Editing a nanobody against a Pseudomonadota transposase

Target, a transposase from Pseudomonadota, possibly a single domain: MPAVKWSAQEKHFPGHNSYTPGRSVLSSDPRKLAESAGTGQQVGNIPLGMPGSKERVNFGGPIGTYIDGAGVATPTANEIIHYSKDGIHIVPVRP

Starting nanobody, numbered sequentially along the chain: EVQLVESGGGLVQAGGSLRLSCVASGITGGLNYMAWYRQPPGNERDWVATIIGDTTYYADSVKGRFTVSRDNAKNTLYLQMNSLEPEDTATYYCWDIYRLIWGQGTLVTVSS

Structure prediction before any mutation:
């Protein structure tokens, strides 16, 4: 189970200094969501698990809120797991 | 248990105004990350407005007519609706972006 890179993950929790309005909001424990790492669909050309790779995972129910560039806030069960050499971070994405 | 309850809906003539309230119970930390949706009869829920901290966003169809505000001392989110049109007829829902909680809705009917 990959470690969460908290410096990146904090950007998706409202109330942290690094969060800015308009970013999608994660409402679930990213450590629990990380248990699904490796079970989703590879996004892009970098092999899944390598630094820079991305993985789309769908959960059975909402894990957060997708917020688009116009401020539309939509509940979502979908995430992108972003892999880096220091760990992962998890972003709610368009349902 | 956290609950959101909308009120202030009713029947209003076109061109009129209404102020909707969404009162939260069982919360700490305020209503800082909220949205309004509406569901016209026989249709899906449509996004109306978002408030995140002090930043607000509005659907194009309501810009200039609707204003979101909140009073955290009262745990209440407001939607001020002016210049109402028959197309604004819908059940209005507040939604907590972080807590992922919907209210039960309040019906607004705008007659021509």
């Amino acid at each position: 189970m990959p470690a969460v890179k908290w410096s990146a993950q904090e950007k998706h929790f409202p109330g942290h200094n690094s969060y800015t309005p308009g970013r999608s909001v994660l409402s679930s424990d990213p450590r629990k969501l990380a248990e699904s790492a490796g079970t989703g669909q590879q996004v892009g050309n970098i092999p899944l698990g390598m630094p820079g790779s991305k993985e789309r995972v769908n959960f059975g129910g909402p894990i957060g809120t997708y917020i688009d560039g116009a401020g539309v806030a939509t509940p979502t069960a979908n995430e992108i797991i972003h892999y880096s050499k220091d760990g992962i971070h998890i972003v709610p994405v368009r349902p | 248990e956290v609950q959101l309850v909308e009120s202030g809906g009713g029947l209003v003539q076109a061109g009129g105004s209404l102020r909707l309230s969404c009162v939260a119970s069982g919360i700490t930390g305020g209503l800082n990350y909220m949205a309004w949706y509406r569901q016209p009869p026989g249709n899906e829920r449509d996004w109306v407005a978002t408030i995140i901290g002090d930043t607000t966003y509005y659907a194009d169809s309501v810009k200039g007519r609707f204003t979101v505000s909140r009073d955290n001392a009262k745990n209440t989110l407001y939607l001020q609706m002016n210049s109402l049109e028959p197309e604004d007829t819908a059940t209005y829902y507040c939604w907590d972006i972080y807590r992922l909680i919907w209210g039960q809705g309040t019906l607004v009917t705008v007659s021509s």

Every structure here was computed rather than measured, and every effect reflects how favorable a predicted interface looked.

1. The first mutant carried Tyr33→Leu in CDR1, where the tyrosine lay against the target's Pro14. It was predicted to bind more weakly than the starting design, which remained the current lead. No reliable pose emerged; branched leucine may have fitted the proline less well than a flat ring did.

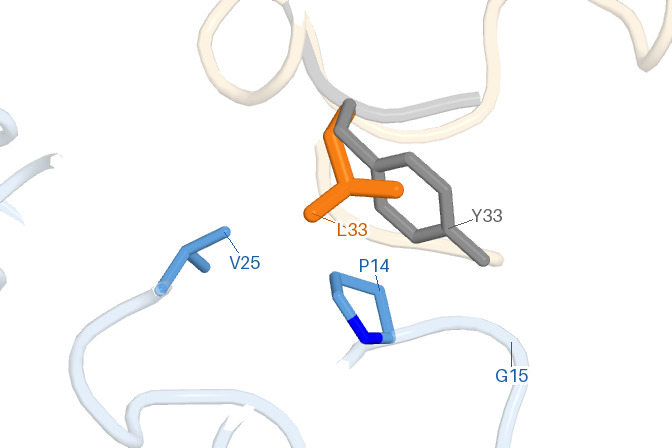
Tyr33→Leu near Pro14, Gly15 and Val25, with the old side chain gray, the new one orange and target residues blue. In every panel, a dashed line is a polar contact in that particular model; the text counts only contacts that most of the models share.

2. Tyr33→Asn came with Trp95→Leu in CDR3. The tyrosine touched the target's Pro14, while the tryptophan covered its Thr65, Ala73, Thr74 and Pro75. The pair was predicted to be highly beneficial, and both edits passed into the current lead. Asn33 kept Pro14, Leu95 touched only Pro75, and the binder's Ile97 lost the target's Val25. Those thinner contacts did not explain the gain. Shedding bulk may have helped the surfaces settle together, but neither edit could be credited alone.

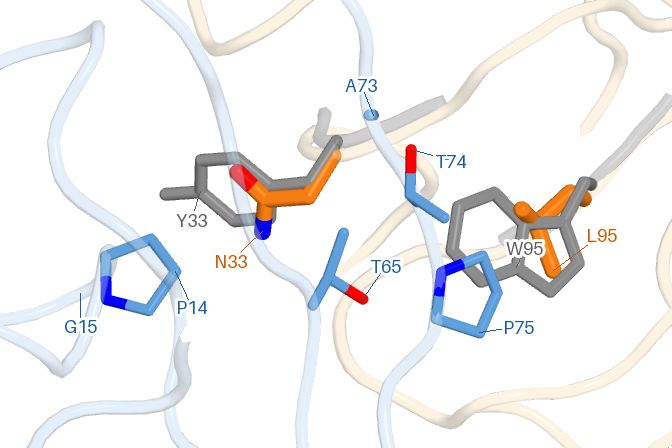
Tyr33→Asn and Trp95→Leu near the target's Pro14, Thr65, Ala73 and Pro75.

3. Thr55→Phe enlarged a CDR2 residue that rested on the target's Pro21. In the prediction, this binder badly underperformed the current lead and had no dependable pose. Aromatic rings often stack well on proline, but there was probably too little room here.

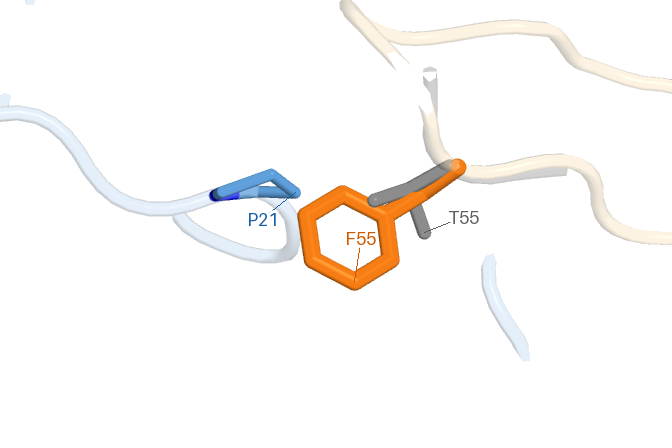
Thr55→Phe beside the target's Pro21, overlaid on the earlier pose.

4. Tyr57→Asn removed a CDR2 ring lying over the target's Ala70 and Gly71. Grafting it onto the current lead greatly loosened the modelled grip, and the pose became uncertain. Alanine and glycine leave a shallow surface, which a short polar amide presumably covered poorly.

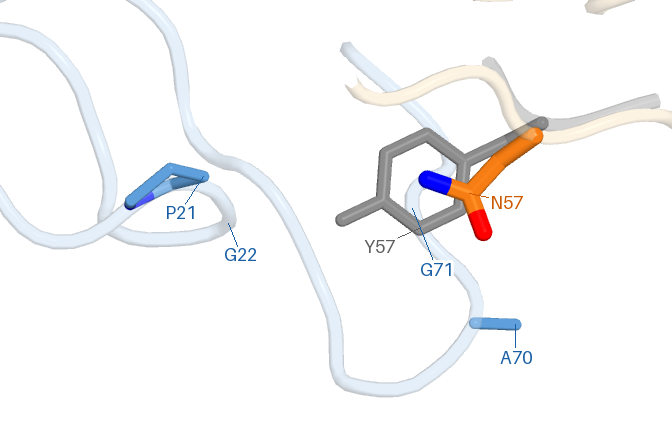
Tyr57→Asn near the target's Pro21, Gly22, Ala70 and Gly71.

5. Tyr98→Arg altered a CDR3 residue that contacted the target's Pro14, Val25 and Ser27 and hydrogen-bonded to Ser27 through its own backbone. The mutant showed sharply reduced predicted binding, with no trustworthy pose. Arginine could in principle make the same backbone bond, so the likelier problem was a flexible, charged side chain against proline and valine.

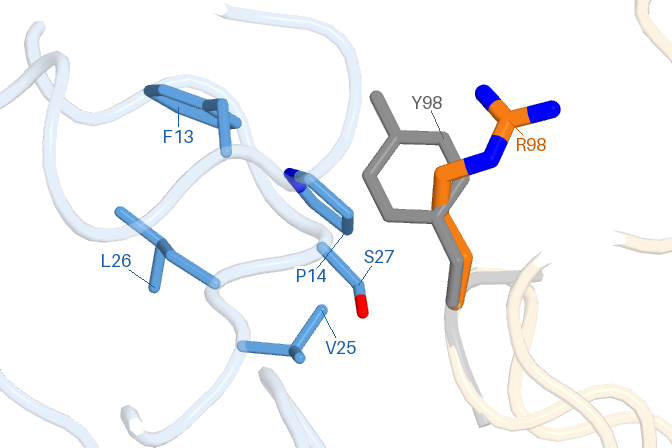
Tyr98→Arg near the target's Pro14, Val25 and Ser27, overlaid on the earlier pose.

6. Thr55→Ser took one methyl group from the binder residue touching the target's Pro21. This mutant was expected to bind more weakly than the current lead. Serine still reached Pro21, and the binder's Leu100 even gained the target's Pro75, so the contacts gave no clear cause. Taken with the phenylalanine result, this suggested that threonine was about the size the site accommodated.

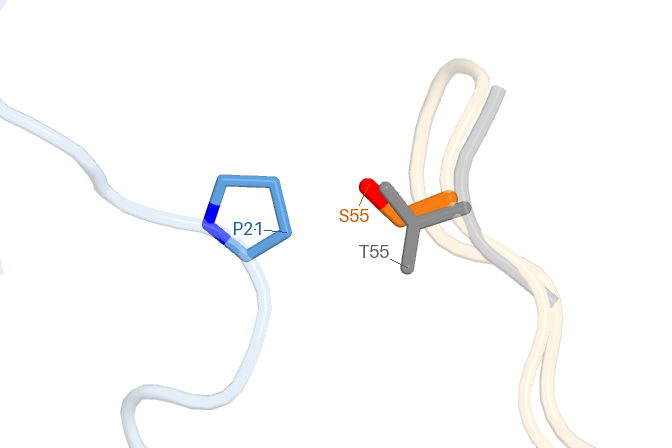
Thr55→Ser beside the target's Pro21.

7. Asn33→Ile and Tyr57→Ser changed the binder's contacts with the target's Pro14 and with its Ala70 and Gly71, respectively. Together they were predicted to be severely detrimental, and no convincing pose was found. Losing the ring at 57 could have sufficed, as it had with asparagine, so the effect of isoleucine remained unknown.

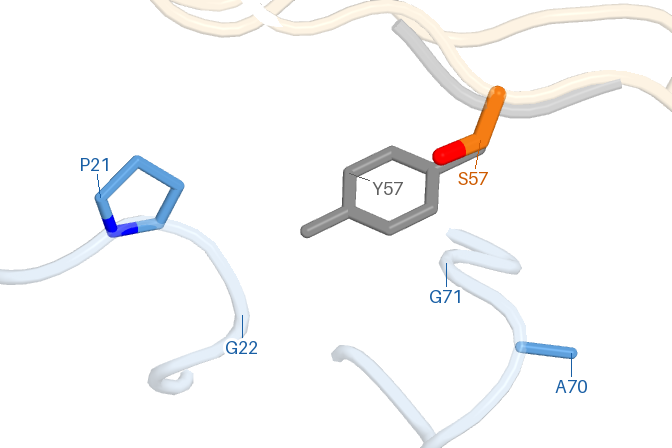
Tyr57→Ser near the target's Ala70 and Gly71, overlaid on the earlier pose.

8. Ile52→Val shortened a CDR2 side chain that, in the current lead, sat against the target's Tyr19 and Pro21. The binder with valine fell short of the current lead in predicted binding. Both contacts survived, so I suspect that one fewer carbon simply filled this hydrophobic spot less snugly.

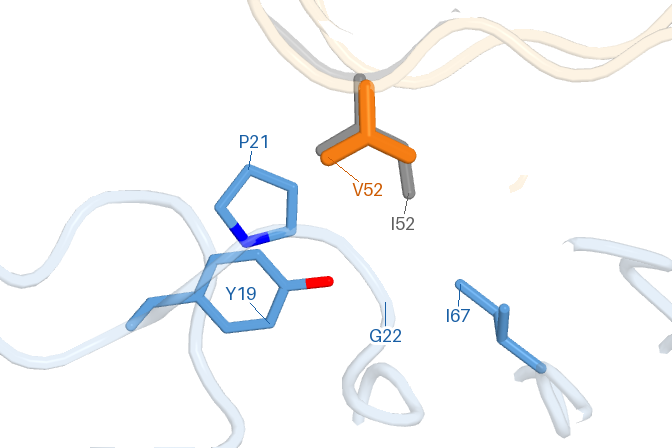
Ile52→Val near the target's Tyr19, Pro21, Gly22 and Ile67.

9. Tyr98→Asn was paired with Leu100→His in CDR3. The tyrosine spanned the target's Pro14, Val25 and Ser27, and the leucine lay along its Ser27, Pro62, Ile63 and Gly64. Introducing both weakened the computed grip drastically and left the pose unresolved. Each put a more polar group on a largely nonpolar surface, so either could have been responsible.

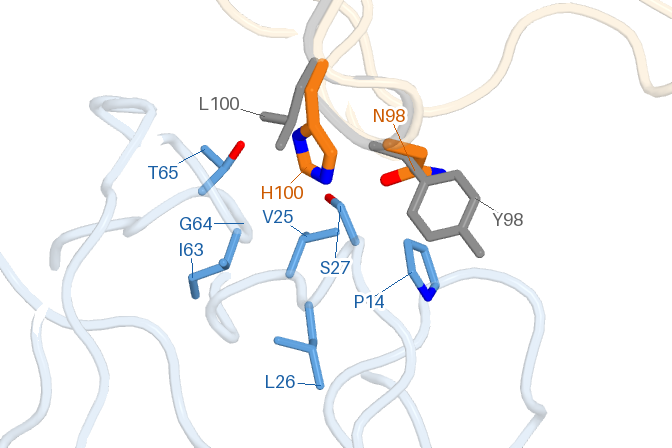
Tyr98→Asn and Leu100→His near the target's Val25, Ser27 and Gly64, overlaid on the earlier pose.

10. Thr50→Leu in CDR2 accompanied Leu95→Met. The threonine hydrogen-bonded to the backbone of the target's Gly71, and the leucine touched its Pro75. This mutant showed much poorer predicted binding and could not be placed reliably. Leucine lacks a hydroxyl for that hydrogen bond, which seemed the likelier cause, although the more flexible methionine may have contributed.

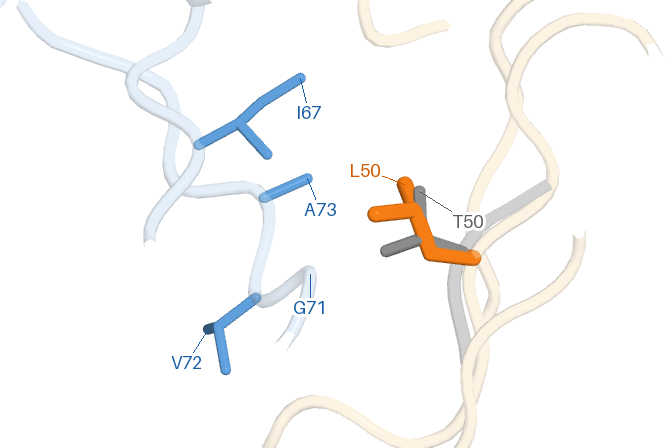
Thr50→Leu near the target's Gly71, Val72 and Ala73, overlaid on the earlier pose.

11. Thr50→Arg and Tyr98→Phe changed the binder's hydrogen-bond partner for the target's Gly71 and the ring over its Pro14, Val25 and Ser27. The mutant was predicted to bind far more weakly than the current lead, without a settled pose. Arginine can donate hydrogen bonds but was probably too long to replace threonine. Phenylalanine kept the ring, and the pairing left open whether the tyrosine hydroxyl mattered.

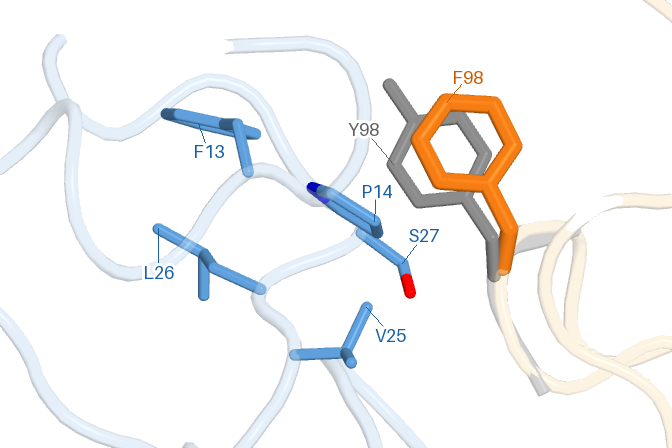
Tyr98→Phe near the target's Pro14, Val25 and Ser27, overlaid on the earlier pose.

12. Asn33→Phe and Leu100→Phe put rings where the binder met the target's Pro14 and its Ser27 and Pro62 to Gly64, respectively. The combination was computed to harm binding greatly, and no credible pose remained. Both side chains grew, so crowding at either site was plausible, and added hydrophobicity was apparently not enough.

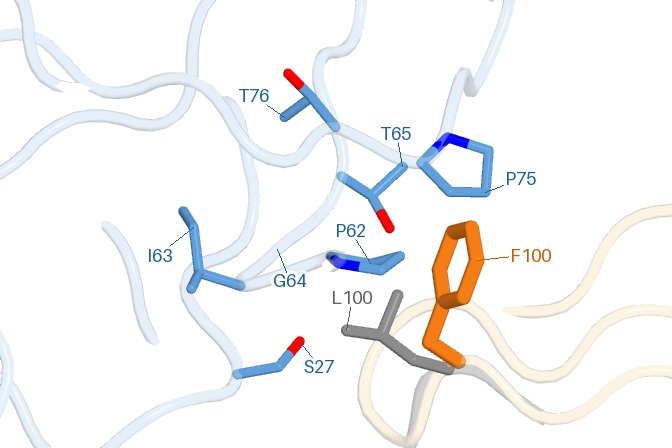
Leu100→Phe near the target's Ser27, Pro62, Ile63 and Gly64, overlaid on the earlier pose.

13. Tyr98→Thr and Leu100→Asn replaced the two CDR3 residues that shared the target's Ser27, one also reaching Pro14 and Val25, the other Pro62 to Gly64. As modelled, this binder lagged far behind the current lead, and its placement was uncertain. Two small polar side chains probably left much of that surface uncovered, though their effects could not be separated.

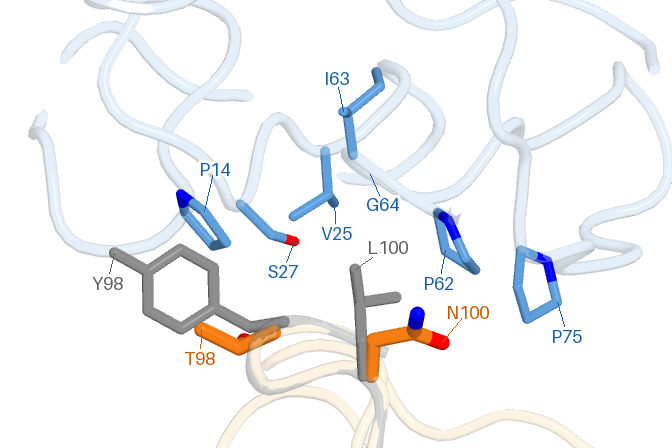
Tyr98→Thr and Leu100→Asn near the target's Val25, Ser27 and Pro62, overlaid on the earlier pose.

14. Ile97→Leu swapped isomers at a CDR3 position that touched the target's Thr65 and Ala73 and made a backbone hydrogen bond to Thr65. The edit greatly loosened the predicted grip, and no firm pose was obtained. Size and hydrophobicity were essentially unchanged, which pointed to shape. Isoleucine branches at the β-carbon and favors an extended backbone, perhaps supporting that hydrogen bond.

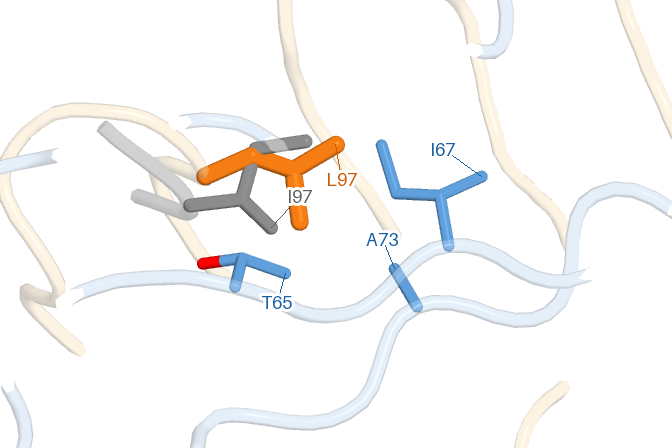
Ile97→Leu near the target's Thr65, Ile67 and Ala73.

15. Tyr98→Lys again replaced the binder's ring over the target's Pro14, Val25 and Ser27. The mutant showed a steep fall in expected binding and no reliable pose. Like arginine, lysine brought a positive charge to a patch with no acidic partner, and its slender chain probably could not replace the ring's broad face.

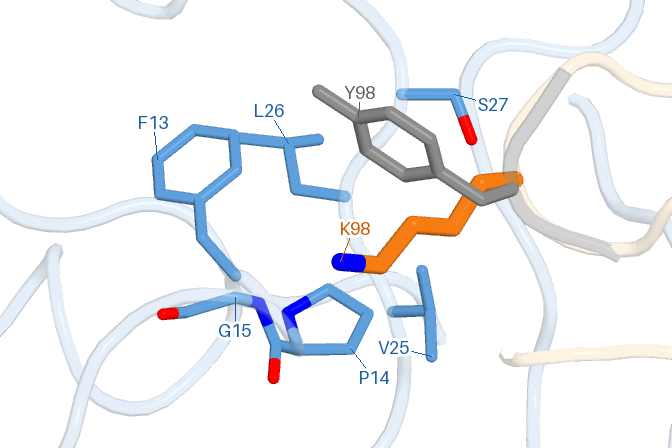
Tyr98→Lys near the target's Pro14, Val25 and Ser27, overlaid on the earlier pose.

16. Tyr57→Gln put an amide in place of the binder's ring on the target's Ala70 and Gly71. This mutant was predicted to bind much more weakly than the current lead, and its pose was doubtful. Glutamine reaches farther than asparagine yet did not rescue the site, suggesting that a broad surface mattered more than length.

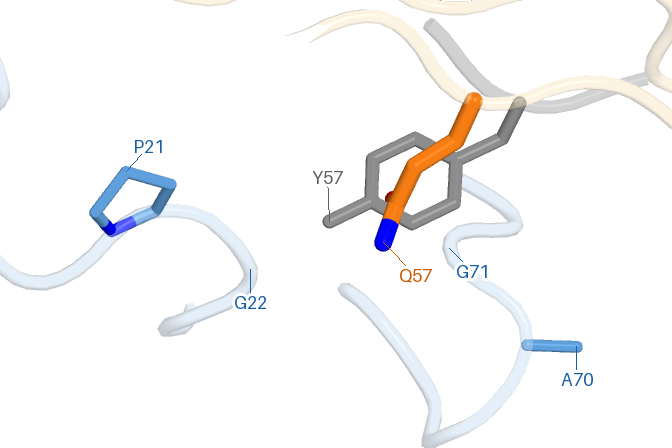
Tyr57→Gln near the target's Pro21, Gly22, Ala70 and Gly71.

17. Tyr57→Trp changed the same CDR2 contact with the target's Ala70 and Gly71. It was predicted to be beneficial and was carried forward, joining Asn33 and Leu95 in the current lead. Tryptophan kept both contacts and added the target's Pro21 and Gly22. The larger indole bridged two stretches of target chain, probably helped by glycines that let a flat ring lie close to the backbone.

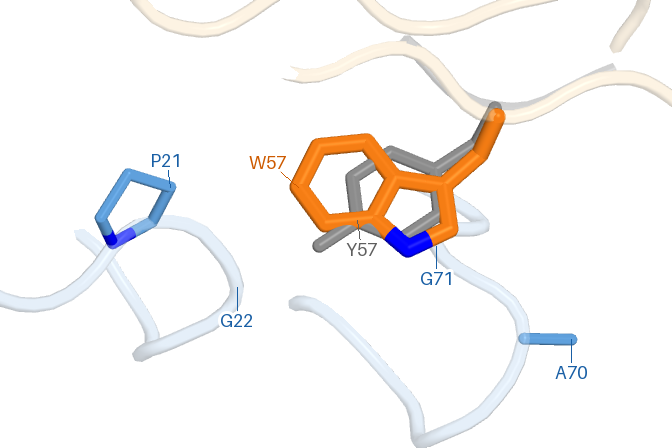
Tyr57→Trp near the target's Pro21, Gly22, Ala70 and Gly71.

18. Asp54→Gly in CDR2 came with Leu100→Gln. The aspartate had no consistent target contact, whereas the leucine touched the target's Ser27, Pro62, Ile63 and Gly64. This binder trailed the current lead by a wide predicted margin and lacked a dependable pose. A polar amide at 100 was the more obvious suspect, but glycine could also have made CDR2 too flexible.

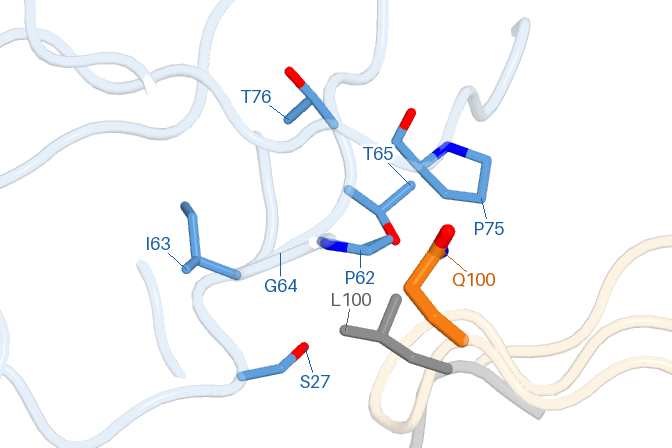
Leu100→Gln near the target's Ser27, Pro62, Ile63 and Gly64, overlaid on the earlier pose.

19. Tyr98→Arg was revisited with Trp57 in place, removing the binder's ring from the target's Pro14, Val25 and Ser27. Grafting it onto the current lead greatly weakened the modelled grip and again left the pose unresolved. The wider CDR2 contact apparently could not compensate for losing this tyrosine.

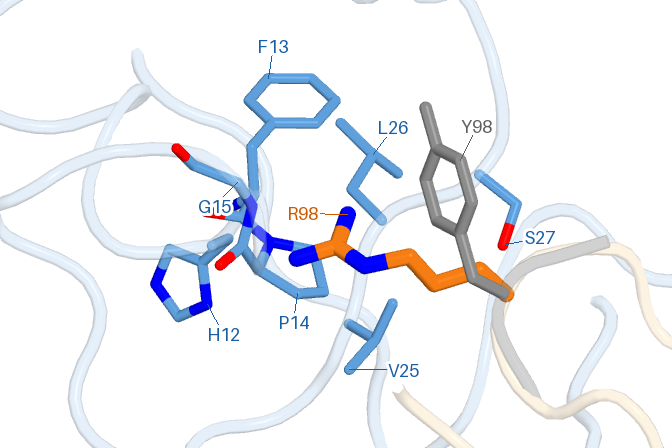
Tyr98→Arg near the target's Phe13, Pro14, Val25 and Ser27, overlaid on the earlier pose.

The best design was mutant 17, carrying Tyr33→Asn, Tyr57→Trp and Trp95→Leu. Its interface was modelled with confidence, and it was predicted to bind far better than the starting nanobody.

Final sequence: EVQLVESGGGLVQAGGSLRLSCVASGITGGLNNMAWYRQPPGNERDWVATIIGDTTWYADSVKGRFTVSRDNAKNTLYLQMNSLEPEDTATYYCLDIYRLIWGQGTLVTVSS

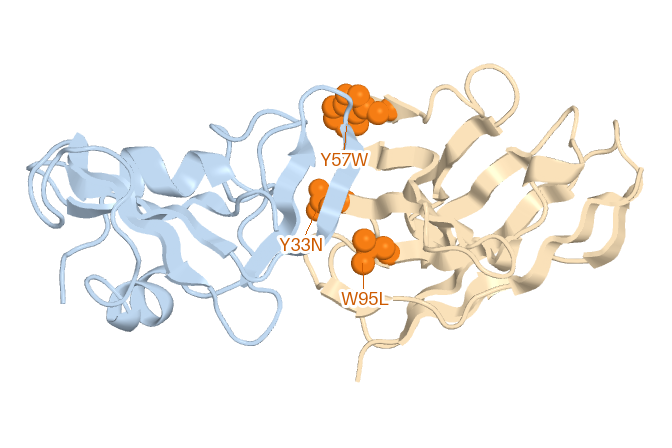
The final complex, with the target pale blue, the binder pale orange and side chains that differ from the start as orange spheres.

For this target, the predictions favored closely fitted, uncharged side chains. In CDR2, they favored a broad aromatic at 57, with tryptophan spanning the target's Pro21, Gly22, Ala70 and Gly71. The binder's Ile52 and Thr55 also met Pro21, and its Thr50 hydrogen-bonded to the Gly71 backbone. In CDR3, they favored β-branched Ile97 against the target's Thr65 and Ala73, Tyr98 over its Pro14, Val25 and Ser27, and Leu100 along its Pro62 to Gly64. Asn33 and Leu95 were supported only as a pair, and positions 50 and 100 were changed only alongside other edits. The framework's Tyr37, bonded to the target's Ala73 backbone, and Trp47, on its Gly71 and Val72, went untested.

The predictions argued against small or polar replacements for the ring at 57, positive charge at 98, a bulky ring at 55 and leucine at 33. Even trimming a methyl from 52 or 55, or moving the branch at 97, reduced expected binding.